# Antibody loop edits against a cupin domain protein

The binder, an antibody Fv, covered the N-terminal stretch of a cupin domain-containing protein from Pseudomonadota, together with part of a neighbouring strand. No design was made or assayed; all structures and outcomes were computed.

Target: MVTFPPNGYTPAHRHPGSVNAVVLEGTVRSQMEGGPPTAYTVGQTWFEAPRALHMFAENPDPVHPAKLLATFVADTNCGPLMLPPDEN

Starting binder: VH: QVQLVQSGAEVKKPGASVKVSCRASGYTITESNISWVRQAPGQGLEWMGWIRPISDSTDYSQKLQGRVTMTTDTSTNTVYMELRTLQSDDTAVYYCARSDSGGGFPFTDDGMAVWGQGTTVTVSS VL: DVVMTQSPLSLPVTLGQPASISCRSSQSLVDIFGDTLLNWFQQGPGQSPRRLIYKVSNRSSGVPDRFSGSGSGTDFTLKISRVEAEDVGVYYCMQDTHSPYTFGGGTKVEIK

Folding the sequences together gives this model.
Amino acid sequence: MVTFPPNGYTPAHRHPGSVNAVVLEGTVRSQMEGGPPTAYTVGQTWFEAPRALHMFAENPDPVHPAKLLATFVADTNCGPLMLPPDEN
Amino acid sequence: QVQLVQSGAEVKKPGASVKVSCRASGYTITESNISWVRQAPGQGLEWMGWIRPISDSTDYSQKLQGRVTMTTDTSTNTVYMELRTLQSDDTAVYYCARSDSGGGFPFTDDGMAVWGQGTTVTVSS
Amino acid sequence: DVVMTQSPLSLPVTLGQPASISCRSSQSLVDIFGDTLLNWFQQGPGQSPRRLIYKVSNRSSGVPDRFSGSGSGTDFTLKISRVEAEDVGVYYCMQDTHSPYTFGGGTKVEIK
Repeated sequence: MVTFPPNGYTPAHRHPGSVNAVVLEGTVRSQMEGGPPTAYTVGQTWFEAPRALHMFAENPDPVHPAKLLATFVADTNCGPLMLPPDEN
Repeated sequence: QVQLVQSGAEVKKPGASVKVSCRASGYTITESNISWVRQAPGQGLEWMGWIRPISDSTDYSQKLQGRVTMTTDTSTNTVYMELRTLQSDDTAVYYCARSDSGGGFPFTDDGMAVWGQGTTVTVSS
Repeated sequence: DVVMTQSPLSLPVTLGQPASISCRSSQSLVDIFGDTLLNWFQQGPGQSPRRLIYKVSNRSSGVPDRFSGSGSGTDFTLKISRVEAEDVGVYYCMQDTHSPYTFGGGTKVEIK
């Protein structure tokens, strides 16, 4: 479970495996490289392919937190689950 | 070495607009947020808003909502603050300031760690 | 909006003596992760502000260890253990837990 404080965000990053994210509370704006920034509300989801660039995710609400559930699918022994944006 | 270098001083008439630039060096502007802070002569510091260059998100102080626009030019590693419909009480030094990356996931930035040199804007009739 | 109240407004000090500045917030500055986002800045005459302290008590890089911050919840203190001539200027507390971010009114430190 990932909780975003008001105006909270994640910087650009990649994952060694795939990620499915579902919004549980509030709104999360998210952009994958090659796609538009998109606002996701409760029950909406997005997918991150292995090593795809996740440009940002952010809570646009200046007052209320947001929450999402991120489900990772990766090989055992894949190393760190968070990778820098410029490494493949 | 992280630096923020701002554009030069401006003298404006009431009703005009001003656009102040803040050029970053030593990092890529999509790595953190930039806040703008102003200081009227002899007064304290007033937060105007921030821009997150990676997402083009902004949060403006309600006092300035509708008159301020912050934008990014990634090709020049520069952030801009434009203030429209200037009045005499907008006379101030305008600063840009960059957050550090905070710990944790998702981030809470450690705000206003590095400051520009300031840009004096004088609004007089 | 969170109101940040500093005292005193003016603080004449003797070189080599301690100084203490108080900052009080109208709301708790504790965020959802348990961090308290209270910062201290110094602005020397004719200069840009410089961050001294973040998250209540962490000194920014290059800040001398004579500066220390403390406090919790809504009550915070900046201390200078031995004032030096370069410490003159105006000191501001600032919170960035709640939008809009807000500064205290400032405390002018000067050598008497």

Binder residues carry the prefix H: (heavy) or L: (light) and are numbered sequentially along each chain; unprefixed residues are the target's. Initially, CDR-H2 met Asn7, Tyr9, Met55, Phe56 and Glu58, CDR-H3 lay along Val2 to Phe4 and Tyr9 to Pro11, and CDR-L1 touched Thr3 and Pro5. Each candidate was built on and compared with the baseline, the best design so far.

## Candidate 1

With H:Arg52Gln + H:Asp59Thr, the binder was predicted to bind far less tightly, and no reliable pose emerged. In CDR-H2, H:Arg52 had formed a salt bridge with Glu58, packed against Tyr9 and hydrogen-bonded to the Asn7 backbone, while H:Asp59 also bonded to Asn7. Neutral, shorter replacements probably could not sustain this network.

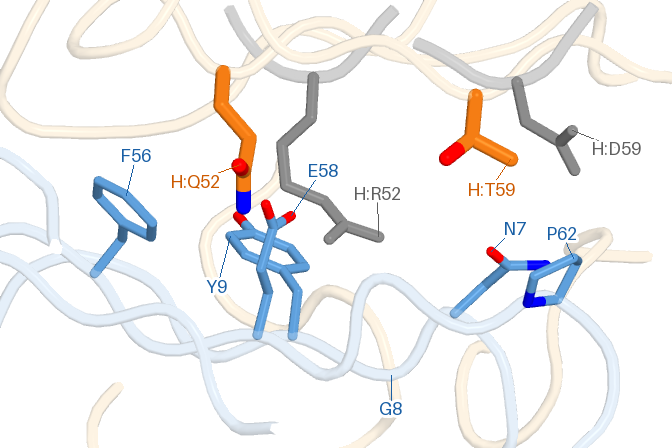
H:Arg52Gln + H:Asp59Thr near Asn7, Tyr9 and Glu58, with old side chains gray, new ones orange and target residues blue. Here and below, any dashes link polar atoms that lie close in one sampled model; the description keeps to bonds found in a majority of the models.

## Candidate 2

H:Asn33Asp + H:Gly103Ser + H:Gly104Ile improved predicted binding and became the baseline. Neither CDR-H3 glycine had made steady contact. In a shifted pose, H:Ser103 packed against Tyr9, and H:Ile104 against Phe4, Pro5 and Thr10. H:Ile104 and H:Gly102 gained backbone hydrogen bonds with Tyr9, while H:Phe107 lost Pro11 and H:33 still only grazed Tyr9. Added packing and backbone pairing plausibly explained the gain.

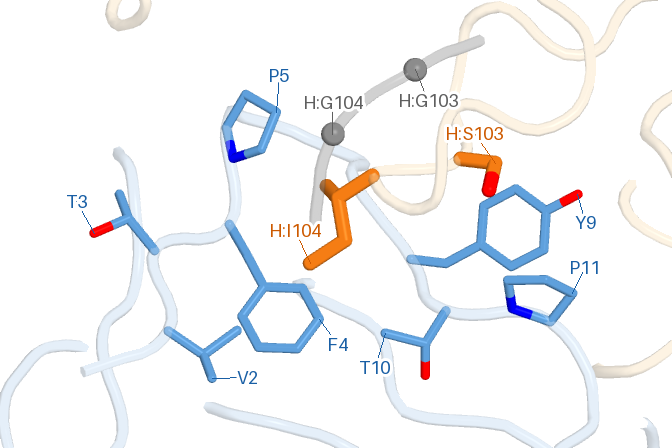
H:Gly104Ile + H:Gly103Ser near Phe4, Pro5, Tyr9 and Thr10, with the old binder laid onto the new pose.

## Candidate 3

The H:Ser55Glu + H:Gly102Ser + H:Ser103Asp variant was predicted to bind much more weakly, and its placement was uncertain. H:Ser55 had packed against Phe56 and hydrogen-bonded to Glu58 and, through backbone, Arg29. A carboxylate there may have repelled Glu58, although both CDR-H3 edits also altered residues touching Tyr9.

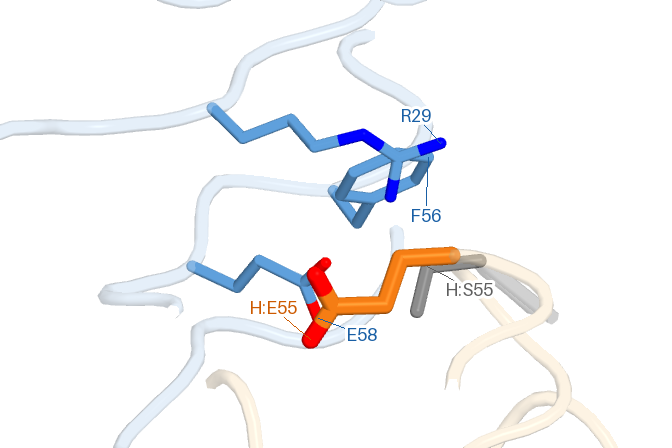
H:Ser55Glu near Arg29, Phe56 and Glu58, overlaid on the baseline pose.

## Candidate 4

For H:Ser55Asp + H:Asp59Gly + H:Ser103Asn, the predicted verdict was severe impairment, without a dependable pose. An acid again replaced a hydrogen-bond partner of Glu58, and glycine removed the side chain that had bonded to Asn7. Either could have contributed, as could the edit beside Tyr9.

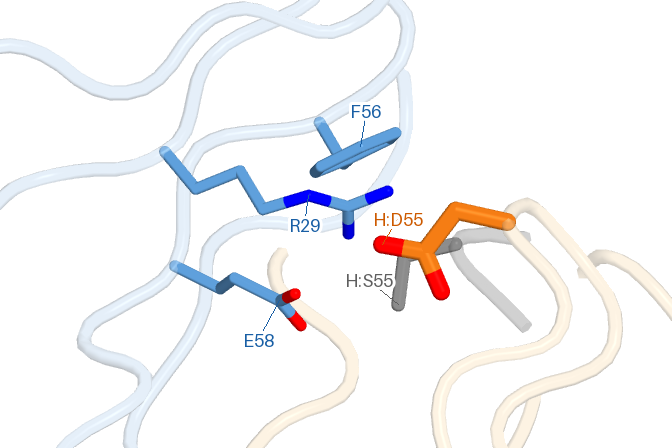
H:Ser55Asp near Arg29, Phe56 and Glu58, overlaid on the baseline pose.

## Candidate 5

With L:Ile32Val + L:Phe33Leu + L:Asp35Tyr, the modelled binder appeared to bind more tightly, and all three edits were kept. In CDR-L1, L:Val32 reached Thr3 and Pro65 as well as Pro5, which isoleucine had already touched. L:Leu33 retained Thr3 and Pro5, and L:35 remained without steady contact. Smaller aliphatic groups may have fitted this proline-rich surface more closely.

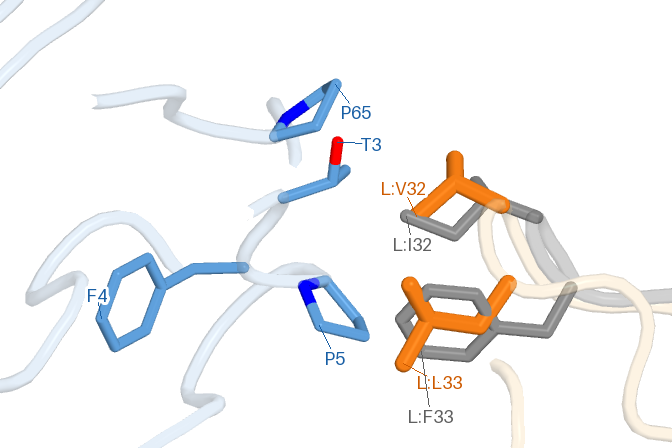
L:Ile32Val + L:Phe33Leu near Thr3, Pro5 and Pro65.

## Candidate 6

H:Ile54Leu + H:Ser55Asn + H:Ser103Met marked a large predicted regression. H:Leu54 kept Phe56 but lost Met55, H:Asn55 preserved serine's contacts, and H:Met103 added Pro11. Elsewhere, H:Asp59 lost its bond to Asn7, and H:Phe105 traded Thr10 and Pro11 for Val2. New packing, including H:Phe107 against Pro11 and His13, apparently did not compensate.

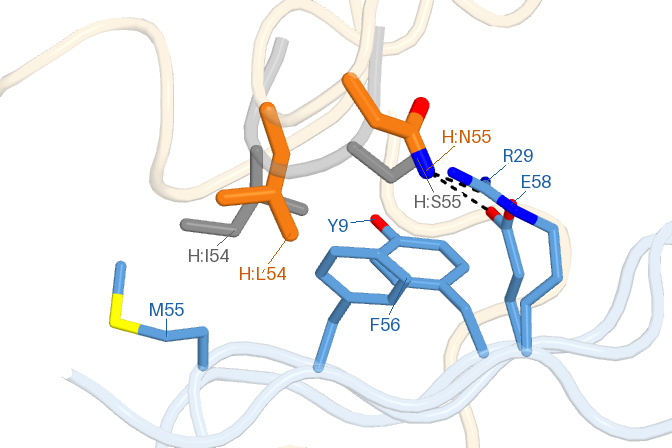
H:Ser55Asn + H:Ile54Leu near Met55, Phe56 and Glu58.

## Candidate 7

The H:Ser32Arg + H:Ser55Phe + H:Phe105Glu variant was expected to bind far more weakly and could not be placed reliably. H:Ser32 had only brushed Tyr9. Phenylalanine at H:55 added bulk and removed the hydroxyl available to Glu58, while glutamate replaced a ring that had covered Thr10, Pro11, His13 and Met82. Their separate effects were unresolved.

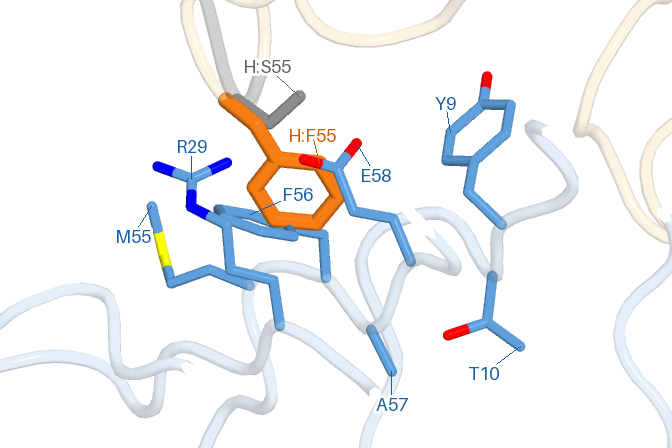
H:Ser55Phe near Arg29, Phe56 and Glu58, overlaid on the baseline pose.

## Candidate 8

Introducing H:Arg52Glu + H:Ile54Leu greatly impaired predicted binding and left no trustworthy pose. Charge reversal probably turned the Glu58 salt bridge into repulsion. Leucine may also have disturbed the packing against Met55, as in candidate 6.

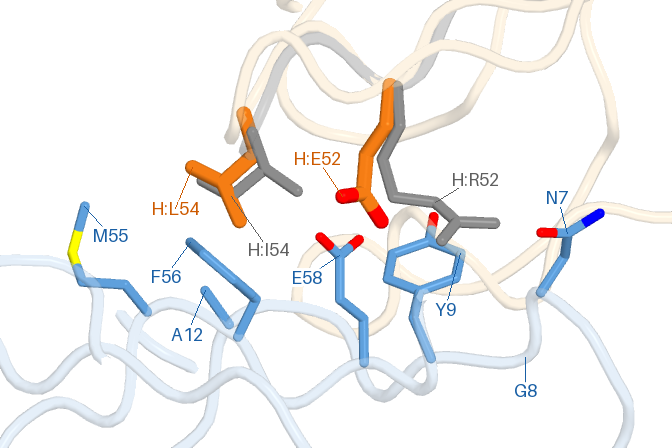
H:Ile54Leu + H:Arg52Glu near Tyr9, Met55, Phe56 and Glu58, overlaid on the baseline pose.

## Candidate 9

With H:Ser55Asn + H:Ile104Val + L:Leu33Ile, the binder appeared much weaker in the prediction. H:Val104 kept the Tyr9 backbone bond but lost Thr10, and L:Ile33 lost Pro5. H:Asn55 retained its local contacts, yet the bond between H:Asp59 and Asn7 disappeared again. These conservative edits seemed to loosen several parts of the interface together.

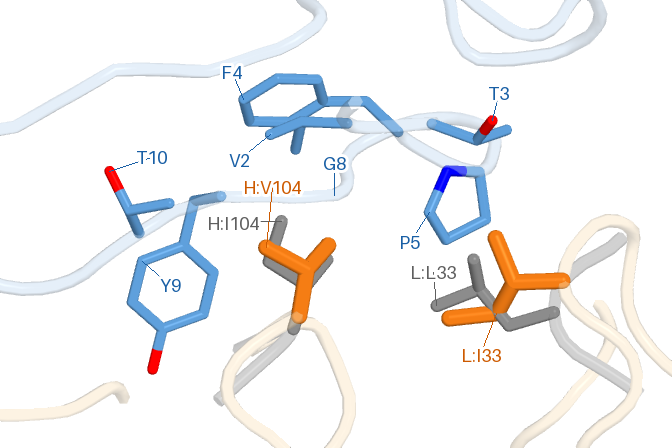
H:Ile104Val + L:Leu33Ile near Thr3, Phe4, Pro5 and Thr10.

## Candidate 10

H:Asp33Ile + H:Phe105Leu fell behind the baseline in predicted binding. H:Ile33, in CDR-H1, packed against Tyr9, which aspartate had only skimmed. H:Leu105 kept Thr10, Pro11 and Met82 but no longer reached His13, a possible cost of losing the ring.

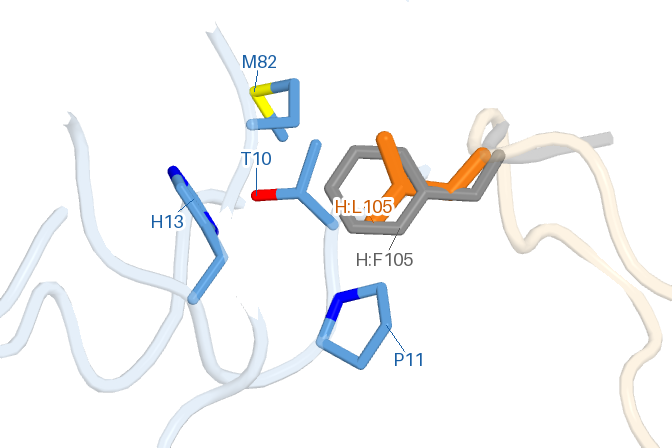
H:Phe105Leu near Thr10, Pro11, His13 and Met82.

## Candidate 11

The H:Gly102Asn + H:Phe105Asp variant was predicted to bind about as strongly, and the baseline stood. H:Asn102 added packing against Asn7 and Tyr9 while preserving the backbone bond. H:Asp105 kept only Pro11 of the ring's partners. Gain and loss may have cancelled, or H:105 mattered less than its contacts suggested.

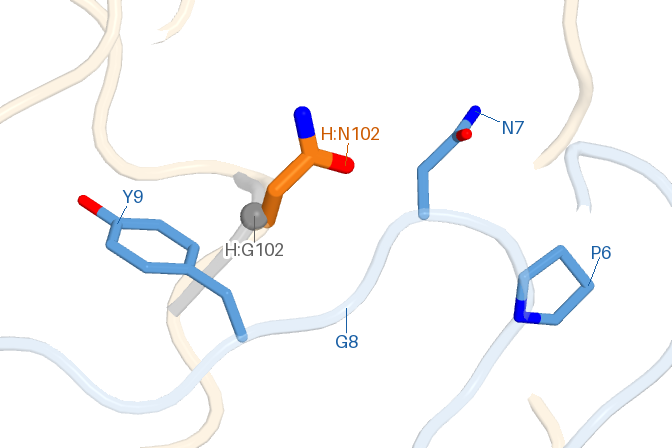
H:Gly102Asn near Asn7 and Tyr9.

## Candidate 12

The computed verdict on H:Trp50Gln + H:Arg52Tyr was severe impairment, with no credible pose. Glutamine lacked the broad indole face that had rested against Asn7, and tyrosine could not supply a positive charge for Glu58.

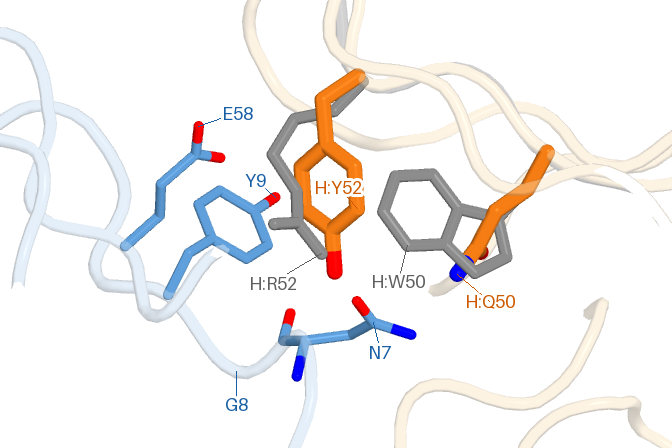
H:Arg52Tyr + H:Trp50Gln near Asn7, Tyr9 and Glu58, overlaid on the baseline pose.

## Candidate 13

With H:Arg52Asp + H:Phe105Val + L:Ser99Pro, the binder was predicted to bind far less tightly, and its pose was unresolved. Aspartate probably repelled Glu58, and valine offered less surface than the ring it replaced. L:Ser99, in CDR-L3, had only grazed Asn7 and Pro62.

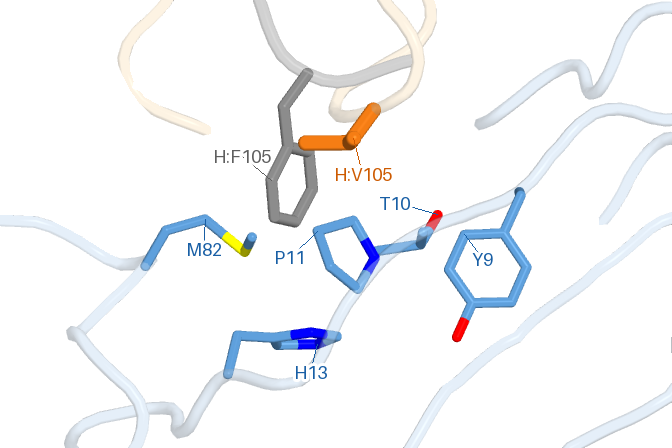
H:Phe105Val near Thr10, Pro11, His13 and Met82.

## Candidate 14

H:Asp100Gly + H:Gly102Leu advanced predicted binding and became the baseline. H:Leu102 retained the Tyr9 backbone bond and added packing against Asn7 and Tyr9, plausibly burying more of the tyrosine ring. H:100 made no steady contact before or after, though an indirect effect on the loop remained possible.

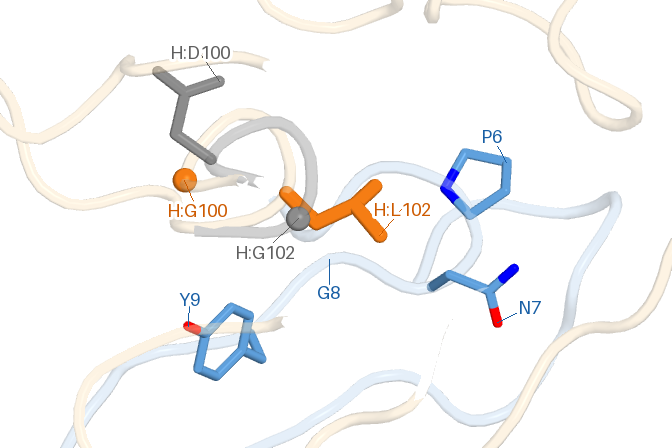
H:Gly102Leu + H:Asp100Gly near Asn7 and Tyr9.

## Candidate 15

The H:Ser32Val + H:Leu102Ile + H:Ile104Leu variant was predicted to bind less strongly. H:Val32 remained marginal, both CDR-H3 positions kept their partners, and H:Leu104 added packing against Tyr9. The contacts did not explain the decline; side-chain branching may have affected the fit.

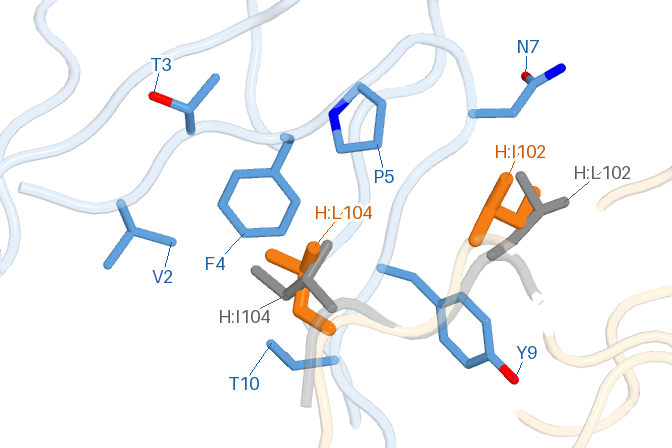
H:Ile104Leu + H:Leu102Ile near Phe4, Asn7, Tyr9 and Thr10.

## Candidate 16

Introducing H:Ile104His + L:Val32Tyr sharply impaired predicted binding and shifted the pose. H:His104 lost all steady contact, H:Leu102 lost Asn7 and its Tyr9 backbone bond, and H:Asp33 lost Tyr9. L:Tyr32 exchanged Pro5 for Pro6. Either new ring may have pried CDR-H3 off the strand, and added contacts with Arg29 and Val2 did not make up for it.

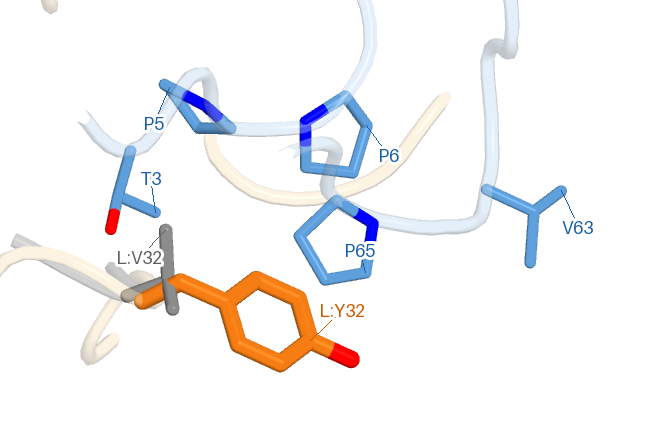
L:Val32Tyr near Thr3, Pro5, Pro6 and Pro65.

## Candidate 17

With H:Ser32Asp + H:Leu102Phe + H:Phe105Tyr, the modelled binder appeared to bind less tightly. H:Asp32 stayed peripheral, and both aromatic residues kept the earlier contacts. Hydrogen bonds even formed from H:Tyr105 to His13 and from H:Ser57 to Arg29, so the contacts left the decline unexplained.

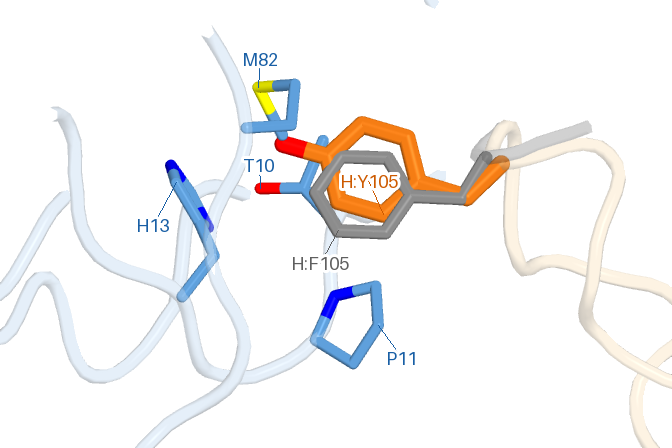
H:Phe105Tyr near Thr10, Pro11, His13 and Met82.

## Candidate 18

H:Asp33Val + H:Ile54Arg was a large predicted regression and gave no reliable pose. H:Asp33 had by then packed against Tyr9, and H:Ile54 against Met55 and Phe56. A long, charged arginine probably suited that nonpolar patch poorly, although valine's share was unknown.

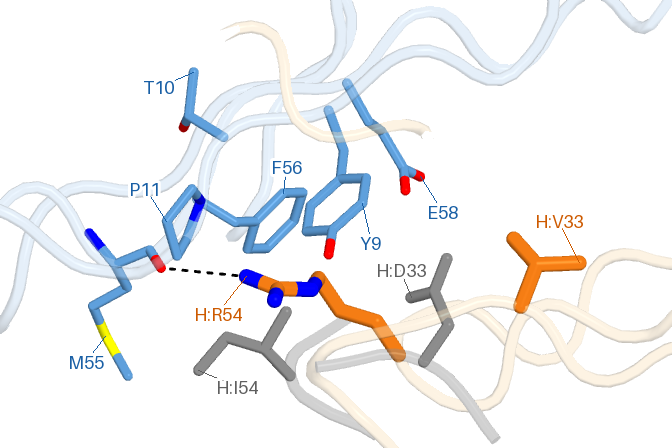
H:Ile54Arg + H:Asp33Val near Tyr9, Met55 and Phe56, overlaid on the baseline pose.

## Final design and target preferences

Candidate 14, which also carried the edits of candidates 2 and 5, was best overall. It was predicted to bind far better than the start, with a confidently modelled interface.

Final binder: VH: QVQLVQSGAEVKKPGASVKVSCRASGYTITESDISWVRQAPGQGLEWMGWIRPISDSTDYSQKLQGRVTMTTDTSTNTVYMELRTLQSDDTAVYYCARSGSLSIFPFTDDGMAVWGQGTTVTVSS VL: DVVMTQSPLSLPVTLGQPASISCRSSQSLVDVLGYTLLNWFQQGPGQSPRRLIYKVSNRSSGVPDRFSGSGSGTDFTLKISRVEAEDVGVYYCMQDTHSPYTFGGGTKVEIK

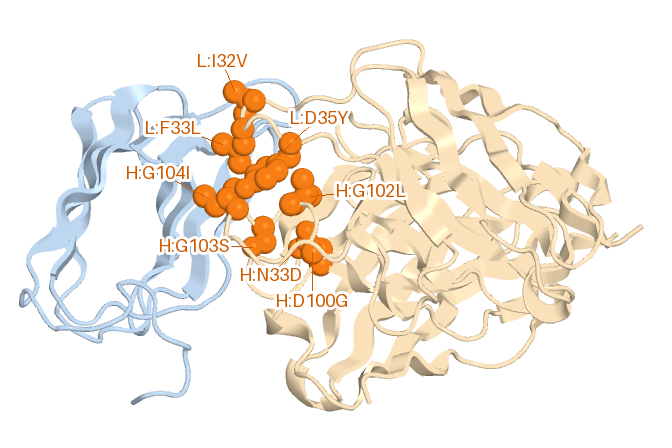
The final complex, with the target pale blue, the binder pale orange and side chains that differ from the start as orange spheres.

No edit was tested alone, so individual preferences remained inferences. The predictions favored an intact CDR-H2: arginine at H:52 for Asn7, Tyr9 and Glu58, small hydroxyl residues at H:55 and H:57 for Glu58, tryptophan at H:50 and aspartate at H:59 for Asn7, and isoleucine at H:54 for Met55 and Phe56. Every candidate that altered H:52, H:54 or H:55 fared far worse.

In CDR-H3, they favored leucine at H:102 and isoleucine at H:104, both backbone-bonded to Tyr9, with serine between them. Phenylalanine at H:105 covered Thr10, Pro11, His13 and Met82, though one candidate lost the ring without net cost. Valine at L:32 and leucine at L:33 suited the surface around Thr3 and Pro5. The predictions argued against acids facing Glu58, a charge against Met55 and Phe56, and rings at H:104 or L:32, and gave no reason to assume that isoleucine, leucine and valine were interchangeable.